User: The target's only tryptophan lies in a loop at the site this nanobody faces. The target is a DUF3783 domain-containing protein from Eubacteriales.

Target: MERLIYFAAGNPEKKERLSALAAGLNLRLMEVSPLLTGQTIGFLSGIDGFEERPLKPLETPPVLREEALIFSGLTRERLDEVLRALREGGIYISLKAIVTPHNVNWTLAQLCRELEEERSQMQRMQEERK

Starting nanobody: QVQLQESGGGLVQAGESLRLSCAASGGTISDYNMGWFRQAPGKEREFVASIIWLDDSTYAMDFVKGRFTISRDNSKNTLYLQMNSLKPEDTAVYYCAASQRGLGFSRPRSYDYWGQGTQVTVSS

This is the structural model for those sequences.
Amino acid sequence: MERLIYFAAGNPEKKERLSALAAGLNLRLMEVSPLLTGQTIGFLSGIDGFEERPLKPLETPPVLREEALIFSGLTRERLDEVLRALREGGIYISLKAIVTPHNVNWTLAQLCRELEEERSQMQRMQEERK
Amino acid sequence: QVQLQESGGGLVQAGESLRLSCAASGGTISDYNMGWFRQAPGKEREFVASIIWLDDSTYAMDFVKGRFTISRDNSKNTLYLQMNSLKPEDTAVYYCAASQRGLGFSRPRSYDYWGQGTQVTVSS
């Protein structure tokens, strides 16, 4: 099932623009509450067999500080349509990924941390090799 | 599970060009983030360039930017690295890699599938 998974990180002005974009392409937009940042990508994607992960008694959901956009269930052609619409609309979201069999078991927080780490690592490698 | 096979390496003189190929089987390369890494003797494997599933954007380290170009041909299920203006310091074993993590990556540990490597030797 096609779905855009969006975490606004407390900065929701892009939500309405993304909602209009999704509606124009007949895509579901799921905004992720801060309470759900510890859920798996599979659960957030609505994939059969992925259950909501309950919080333990003293556990709080991970705090994410950057917005993220995750693409689930899109063909290459559909992804290209979304990416083109984002560019034409001037909508920039730094953390982006697709759902894959490998990351489907990661939590949203884990996925976002890996994206942030990769961005930081790339920046360090570029600085060190100058 | 994708399998990767590099080819196109060899001995060339400084200033010459070489194109590396990475043929994939058991998987479709357009479903992966693909990258090239290299490893010189006694050194750690270092990132060279990648092409991202998400938007076909490419990233390359500054030390190869303008000289090396990563590309792919989805009809041949093959990744390429075009290496121009080769220098002796480009001498290394070059590895093709694929990531199914849905991210664009510069770290070797973020890649799930690796080829066996192809030697590139650039003489002065």
């Amino acid at each position: 099932m096609e779905r855009l998974i969006y975490f606004a990180a407390g900065n929701p002005e892009k939500k309405e623009r993304l909602s209009a974009l999704a509606a124009g392409l007949n895509l579901r937009l799921m905004e992720v509450s801060p309470l759900l940042t510890g859920q798996t990508i599979g659960f957030l994607s609505g994939i059969d067999g992925f259950e909501e992960r309950p919080l333990k008694p003293l556990e709080t959901p991970p705090v994410l500080r950057e917005e993220a956009l995750i693409f689930s269930g899109l063909t290459r052609e559909r992804l290209d349509e979304v990416l083109r619409a984002l560019r034409e609309g001037g909508i920039y979201i730094s953390l982006k990924a697709i759902v894959t069999p490998h990351n489907v078991n990661w939590t949203l927080a884990q996925l976002c941390r890996e994206l942030e780490e990769e961005r930081s690592q790339m920046q360090r490698m570029q600085e060190e090799r100058k | 599970q994708v399998q990767l096979q590099e080819s196109g390496g060899g001995l060339v003189q400084a200033g010459e060009s070489l194109r590396l190929s990475c043929a994939a089987s058991g998987g479709t390369i357009s479903d992966y983030n693909m990258g090239w890494f290299r490893q010189a003797p006694g050194k750690e494997r270092e990132f060279v360039a990648s092409i991202i599933w998400l938007d076909d954007s490419t990233y390359a380290m500054d030390f190869v930017k303008g000289r090396f170009t990563i590309s792919r041909d989805n009809s041949k299920n093959t990744l390429y690295l075009q290496m121009n203006s080769l220098k002796p310091e480009d001498t290394a074993v070059y590895y093709c890699a694929a990531s199914q993590r849905g991210l664009g990556f510069s770290r070797p540990r973020s890649y799930d599938y690796w080829g066996q490597g192809t030697q590139v030797t650039v003489s002065s």

How do they meet?

Reply: Numbering runs sequentially along each chain. The binder's CDR3 lies against that tryptophan, W106, and a glutamate-rich helix. CDR2 reaches the target's F71, L79 and L83, while the framework meets its M122 to R129 stretch. All structures and binding effects here, however plausible, are computed rather than measured.

User: Do F to R at position 105 and D to A at 112 increase binding, decrease it or leave it unchanged?

Reply: They decrease predicted binding. The binder's F105 rests against target E118 and hydrogen-bonds to it through the backbone, while D112 grazes target H102. The variant has no reliable pose, so neither substitution can be singled out.

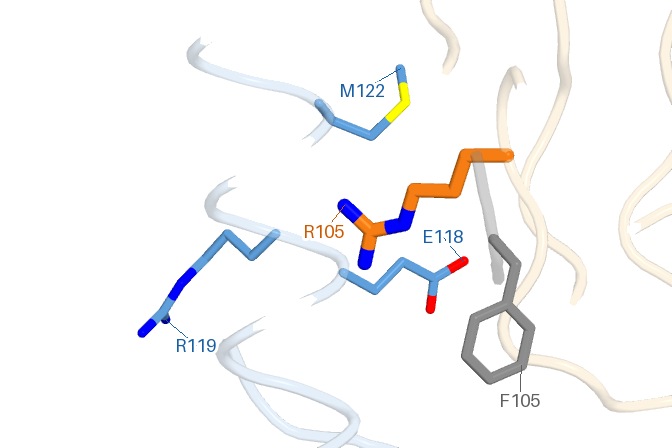
F to R at 105 near target E118, R119 and M122, with the old side chain gray, the new one orange and target residues blue. Throughout, dashed lines are the polar contacts of just the one model drawn; the text goes by what most predictions agree on, which may be fewer bonds.

User: How does D to G at 55 with G to I at 102 compare with the current lead?

Reply: It falls short in predicted affinity. The binder's D55 brushes target R76 and L83, and G102 pairs backbone to backbone with target I98. A branched side chain might crowd that pairing, but the new pose is too uncertain to tell.

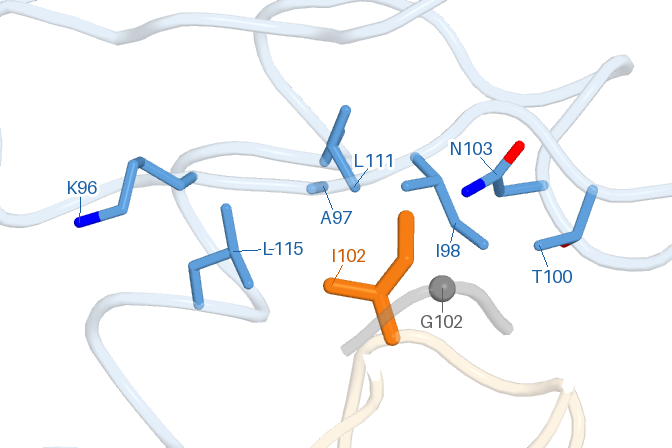
G to I at 102 near target A97, I98 and T100.

User: Would L to N at 103 with D to H at 112 be a step backward?

Reply: Yes, modelled binding worsens. The binder's L103 nestles among target W106, L111, E114 and L115. Asparagine offers less nonpolar surface there, though the loss of D112 may also matter, and no dependable pose emerges.

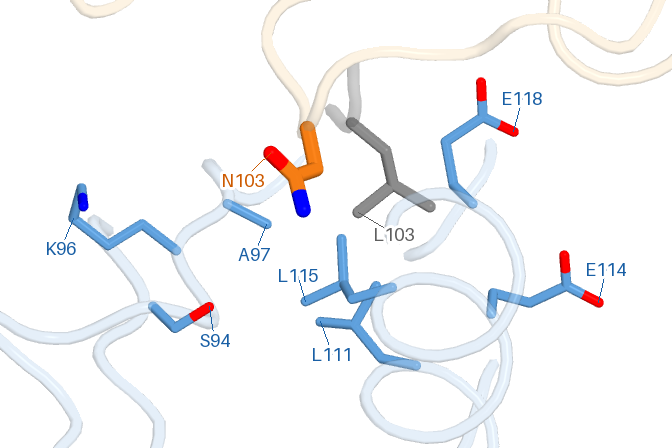
L to N at 103 near target L111, E114 and L115.

User: Do L to Y at 103 and G to R at 104 reduce binding?

Reply: Yes, they are predicted to reduce it. Tyrosine brings a hydroxyl toward the target's leucines, and arginine replaces a flexible glycine that skims target E118. Either could disturb the loop, whose placement is now unresolved.

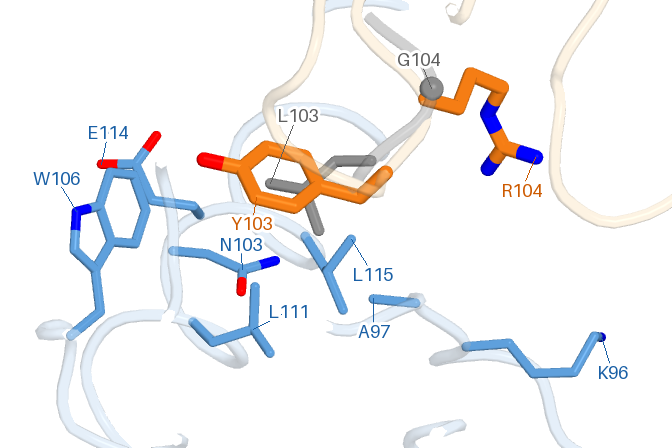
L to Y at 103 and G to R at 104 near target W106, L111 and L115.

User: Classify the effect of L to Q at 103 with R to F at 109.

Reply: Expected binding decreases. A polar amide replaces the leucine beside target L115, and phenylalanine cannot keep the salt bridge from binder R109 to target E114. Without a trustworthy pose, their shares are unknown.

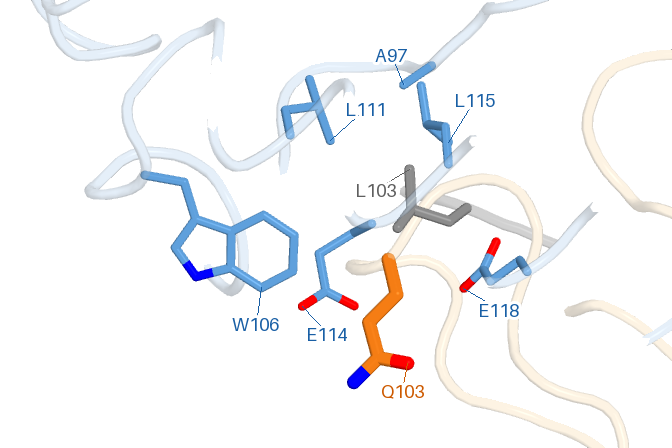
L to Q at 103 near target W106, E114 and L115.

User: Where does L to V at 54 with R to N at 101 stand against the current lead?

Reply: Below it in computed affinity. The binder's L54 sits against target F71, L79, L83 and K96, and R101 hydrogen-bonds to target H102. Both replacements are shorter and may not reach, although the model cannot place this variant firmly.

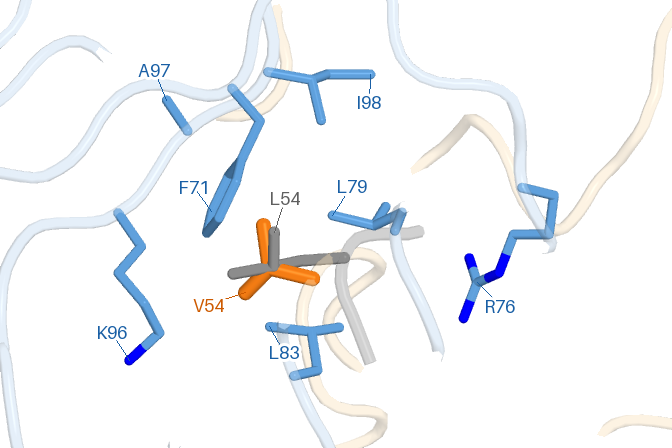
L to V at 54 near target F71, L79 and L83.

User: Are R to V at 101 and F to M at 105 a setback?

Reply: Yes, predicted binding weakens. Valine has no polar side chain to offer target H102, and methionine removes the ring lying on target E118. What replaces those contacts is unclear.

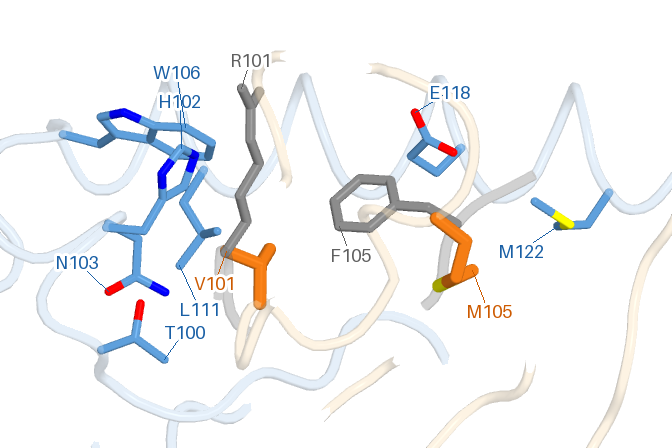
R to V at 101 and F to M at 105 near target H102, N103 and E118.

User: Does L to W at 103 with R to D at 107 weaken binding?

Reply: Yes, in the prediction, which yields no settled pose. The binder's R107 forms salt bridges with target E114 and E117, which would probably repel aspartate. Tryptophan may also be too bulky at 103.

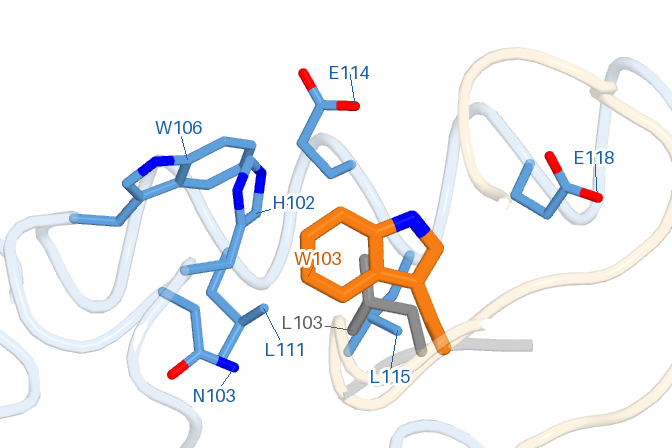
L to W at 103 near target W106, L111 and L115.

User: Does binding rise, fall or hold with Q to W at 100 and D to T at 112?

Reply: Modelled binding falls. The binder's Q100 makes a backbone hydrogen bond with target T100, and the variant's pose is uncertain. Every design replacing D112 has suffered, perhaps because it supports CDR3, but each carries another substitution.

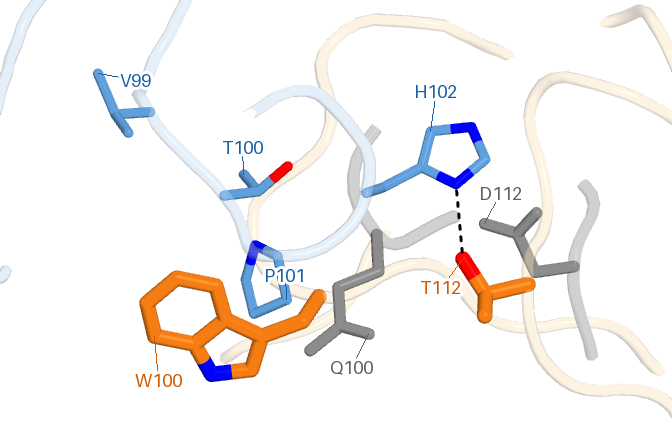
Q to W at 100 and D to T at 112 near target T100, P101 and H102.

User: How does L to K at 54 with D to K at 55 compare?

Reply: Its predicted affinity trails the current lead, still the starting nanobody. No convincing pose forms. Plausibly, lysine suits neither the nonpolar patch that binder L54 covers nor the positive target residues R76 and K96 nearby.

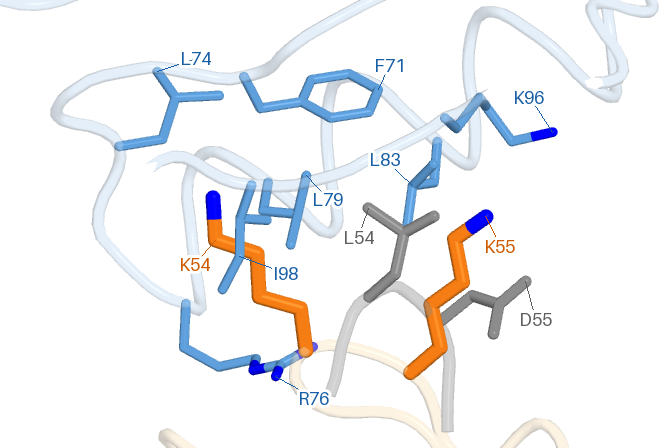
L to K at 54 and D to K at 55, laid onto the earlier pose, near target R76, L79 and K96.

User: Would W to R at 53 with S to G at 106 be a step backward?

Reply: No, a large predicted step forward, and it becomes the current lead. Binder R53 keeps the backbone hydrogen bond to target R76 and the contact with I98, but gives up tryptophan's packing on R76 and L79. G106 loses serine's backbone bond to target E118 and only grazes M122.

Meanwhile, binder L54 gains target I98, and binder R72 no longer sits close to the like-charged target R76. The contacts do not fully explain the gain, but the loops may seat more easily.

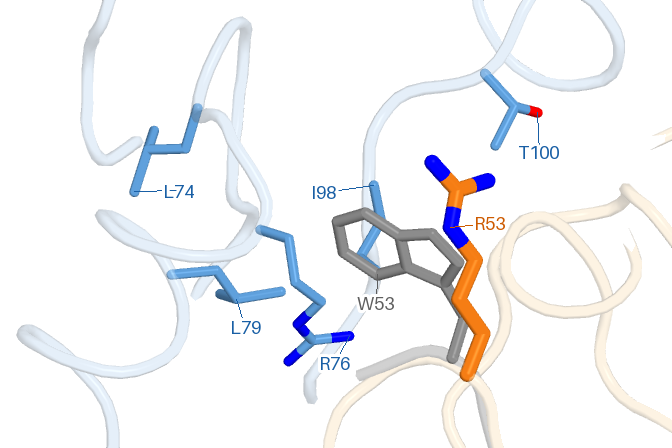
W to R at 53 near target R76, L79 and I98.

User: Do G to S at 104 and G to S at 106 reduce binding?

Reply: Yes, the predicted loss is large. Binder position 104 still only brushes target E118. The restored S106 hydrogen-bonds to E118 and lies against target M122 and M125, while binder F47 loses M125. Added contacts need not help, and this turn may depend on glycine's flexibility at one or both positions.

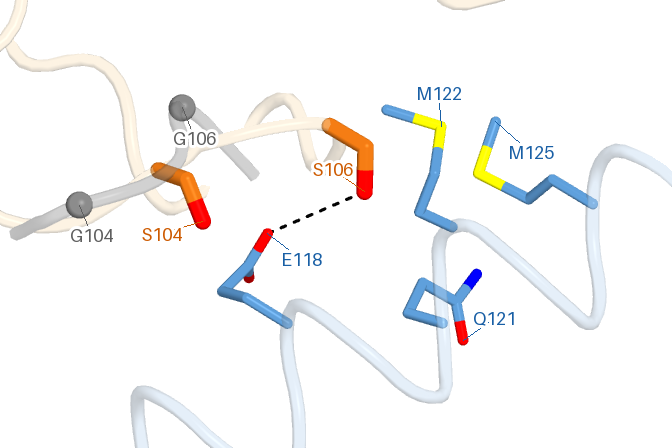
G to S at 104 and 106, with the old binder laid onto the new pose, near target E118, M122 and M125.

User: Classify the effect of P to L at 108 with R to L at 109.

Reply: Computed binding decreases. Proline skims target Q121, whereas L108 reaches target M125. Position 109 trades its salt bridge, with target E117 in the current lead, for slight contact with Q121. Binder R53 also comes near the like-charged target R76. Lost proline rigidity may contribute alongside these charge effects.

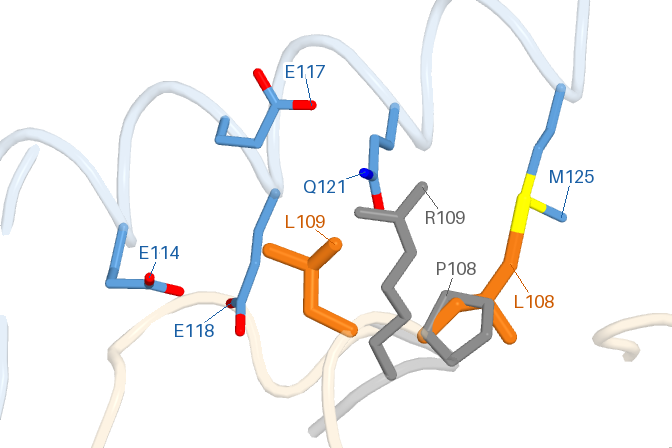
P to L at 108 and R to L at 109 near target E117, Q121 and M125.

User: How does L to T at 103 with R to G at 109 compare?

Reply: It closely matches the current lead in predicted affinity and is not carried forward. Here binder L103 lies against target L115 and E118. Threonine keeps L115 and hydrogen-bonds to E118, while G109 makes no lasting contact. Either the salt bridge from 109 is dispensable or the new bond offsets its loss.

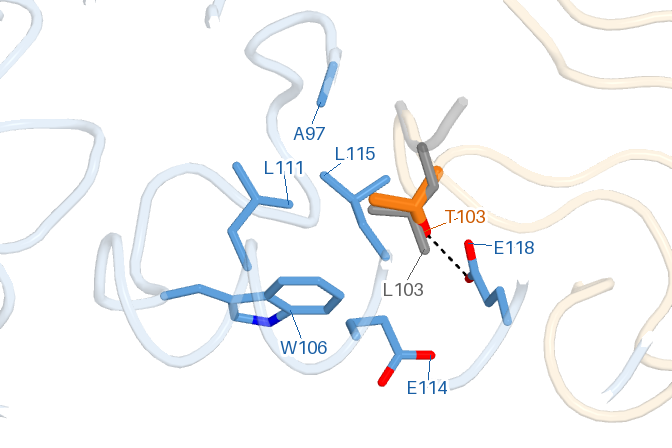
L to T at 103 near target L115 and E118.

User: Would L to F at 103 with F to R at 105 be a step backward?

Reply: No, a predicted step forward, and it becomes the current lead. Binder F103 retains target L115 and E118 and adds W106 and E114, suggesting that its ring fills the hollow better. R105 keeps phenylalanine's backbone bond and packing with E118. Binder R107 gains a salt bridge to E118 and S110 a hydrogen bond, while R101 loses its hydrogen bond to target H102.

The same arginine at 105 fared worse with alanine at 112 in the starting nanobody, so context seems to matter. Neither substitution here earns the credit alone.

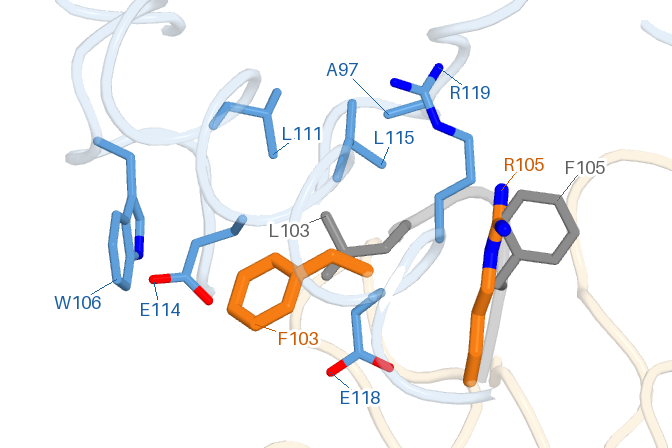
L to F at 103 and F to R at 105 near target W106, L115 and E118.

User: Which design is best overall, and what does this target want?

Reply: The best carries R53, F103, R105 and G106, and is predicted to bind far better than the start, with a confidently modelled interface.

Final nanobody: QVQLQESGGGLVQAGESLRLSCAASGGTISDYNMGWFRQAPGKEREFVASIIRLDDSTYAMDFVKGRFTISRDNSKNTLYLQMNSLKPEDTAVYYCAASQRGFGRGRPRSYDYWGQGTQVTVSS

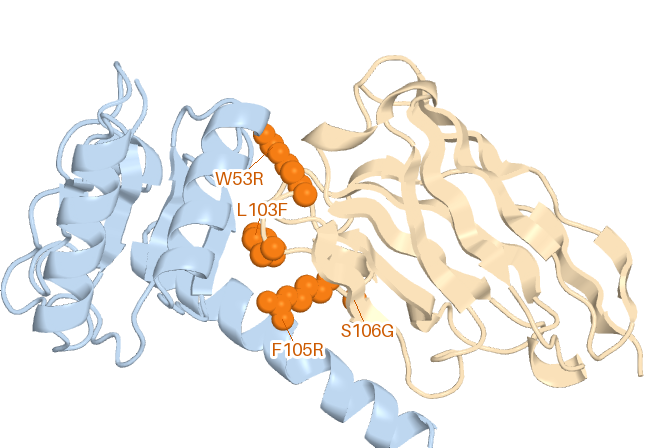
The whole complex, with the target pale blue, the binder pale orange and side chains differing from the start as orange spheres.

The predictions favor leucine at binder position 54, against target F71, L79, L83 and I98, with arginine at 53 beside it. At 103 they favor phenylalanine against target W106 and L115, though threonine is tolerated in one pairing. The target's E114 and E118 suit arginine at 107 and hydrogen bonds from the surrounding loop, with glycines at 104 and 106. Binder Q100 and R101 meet the target's T100 to N103 loop, while framework F47, M61, D62 and E46 engage its M122 to R129 stretch.

The predictions discourage shortening or charging 54, an acid at 107, serines at both 104 and 106, and replacing G102, R101, P108 or D112. Asparagine, glutamine, tyrosine and tryptophan at 103 also fare poorly in the starting background. All these preferences come from paired substitutions, so each remains an inference.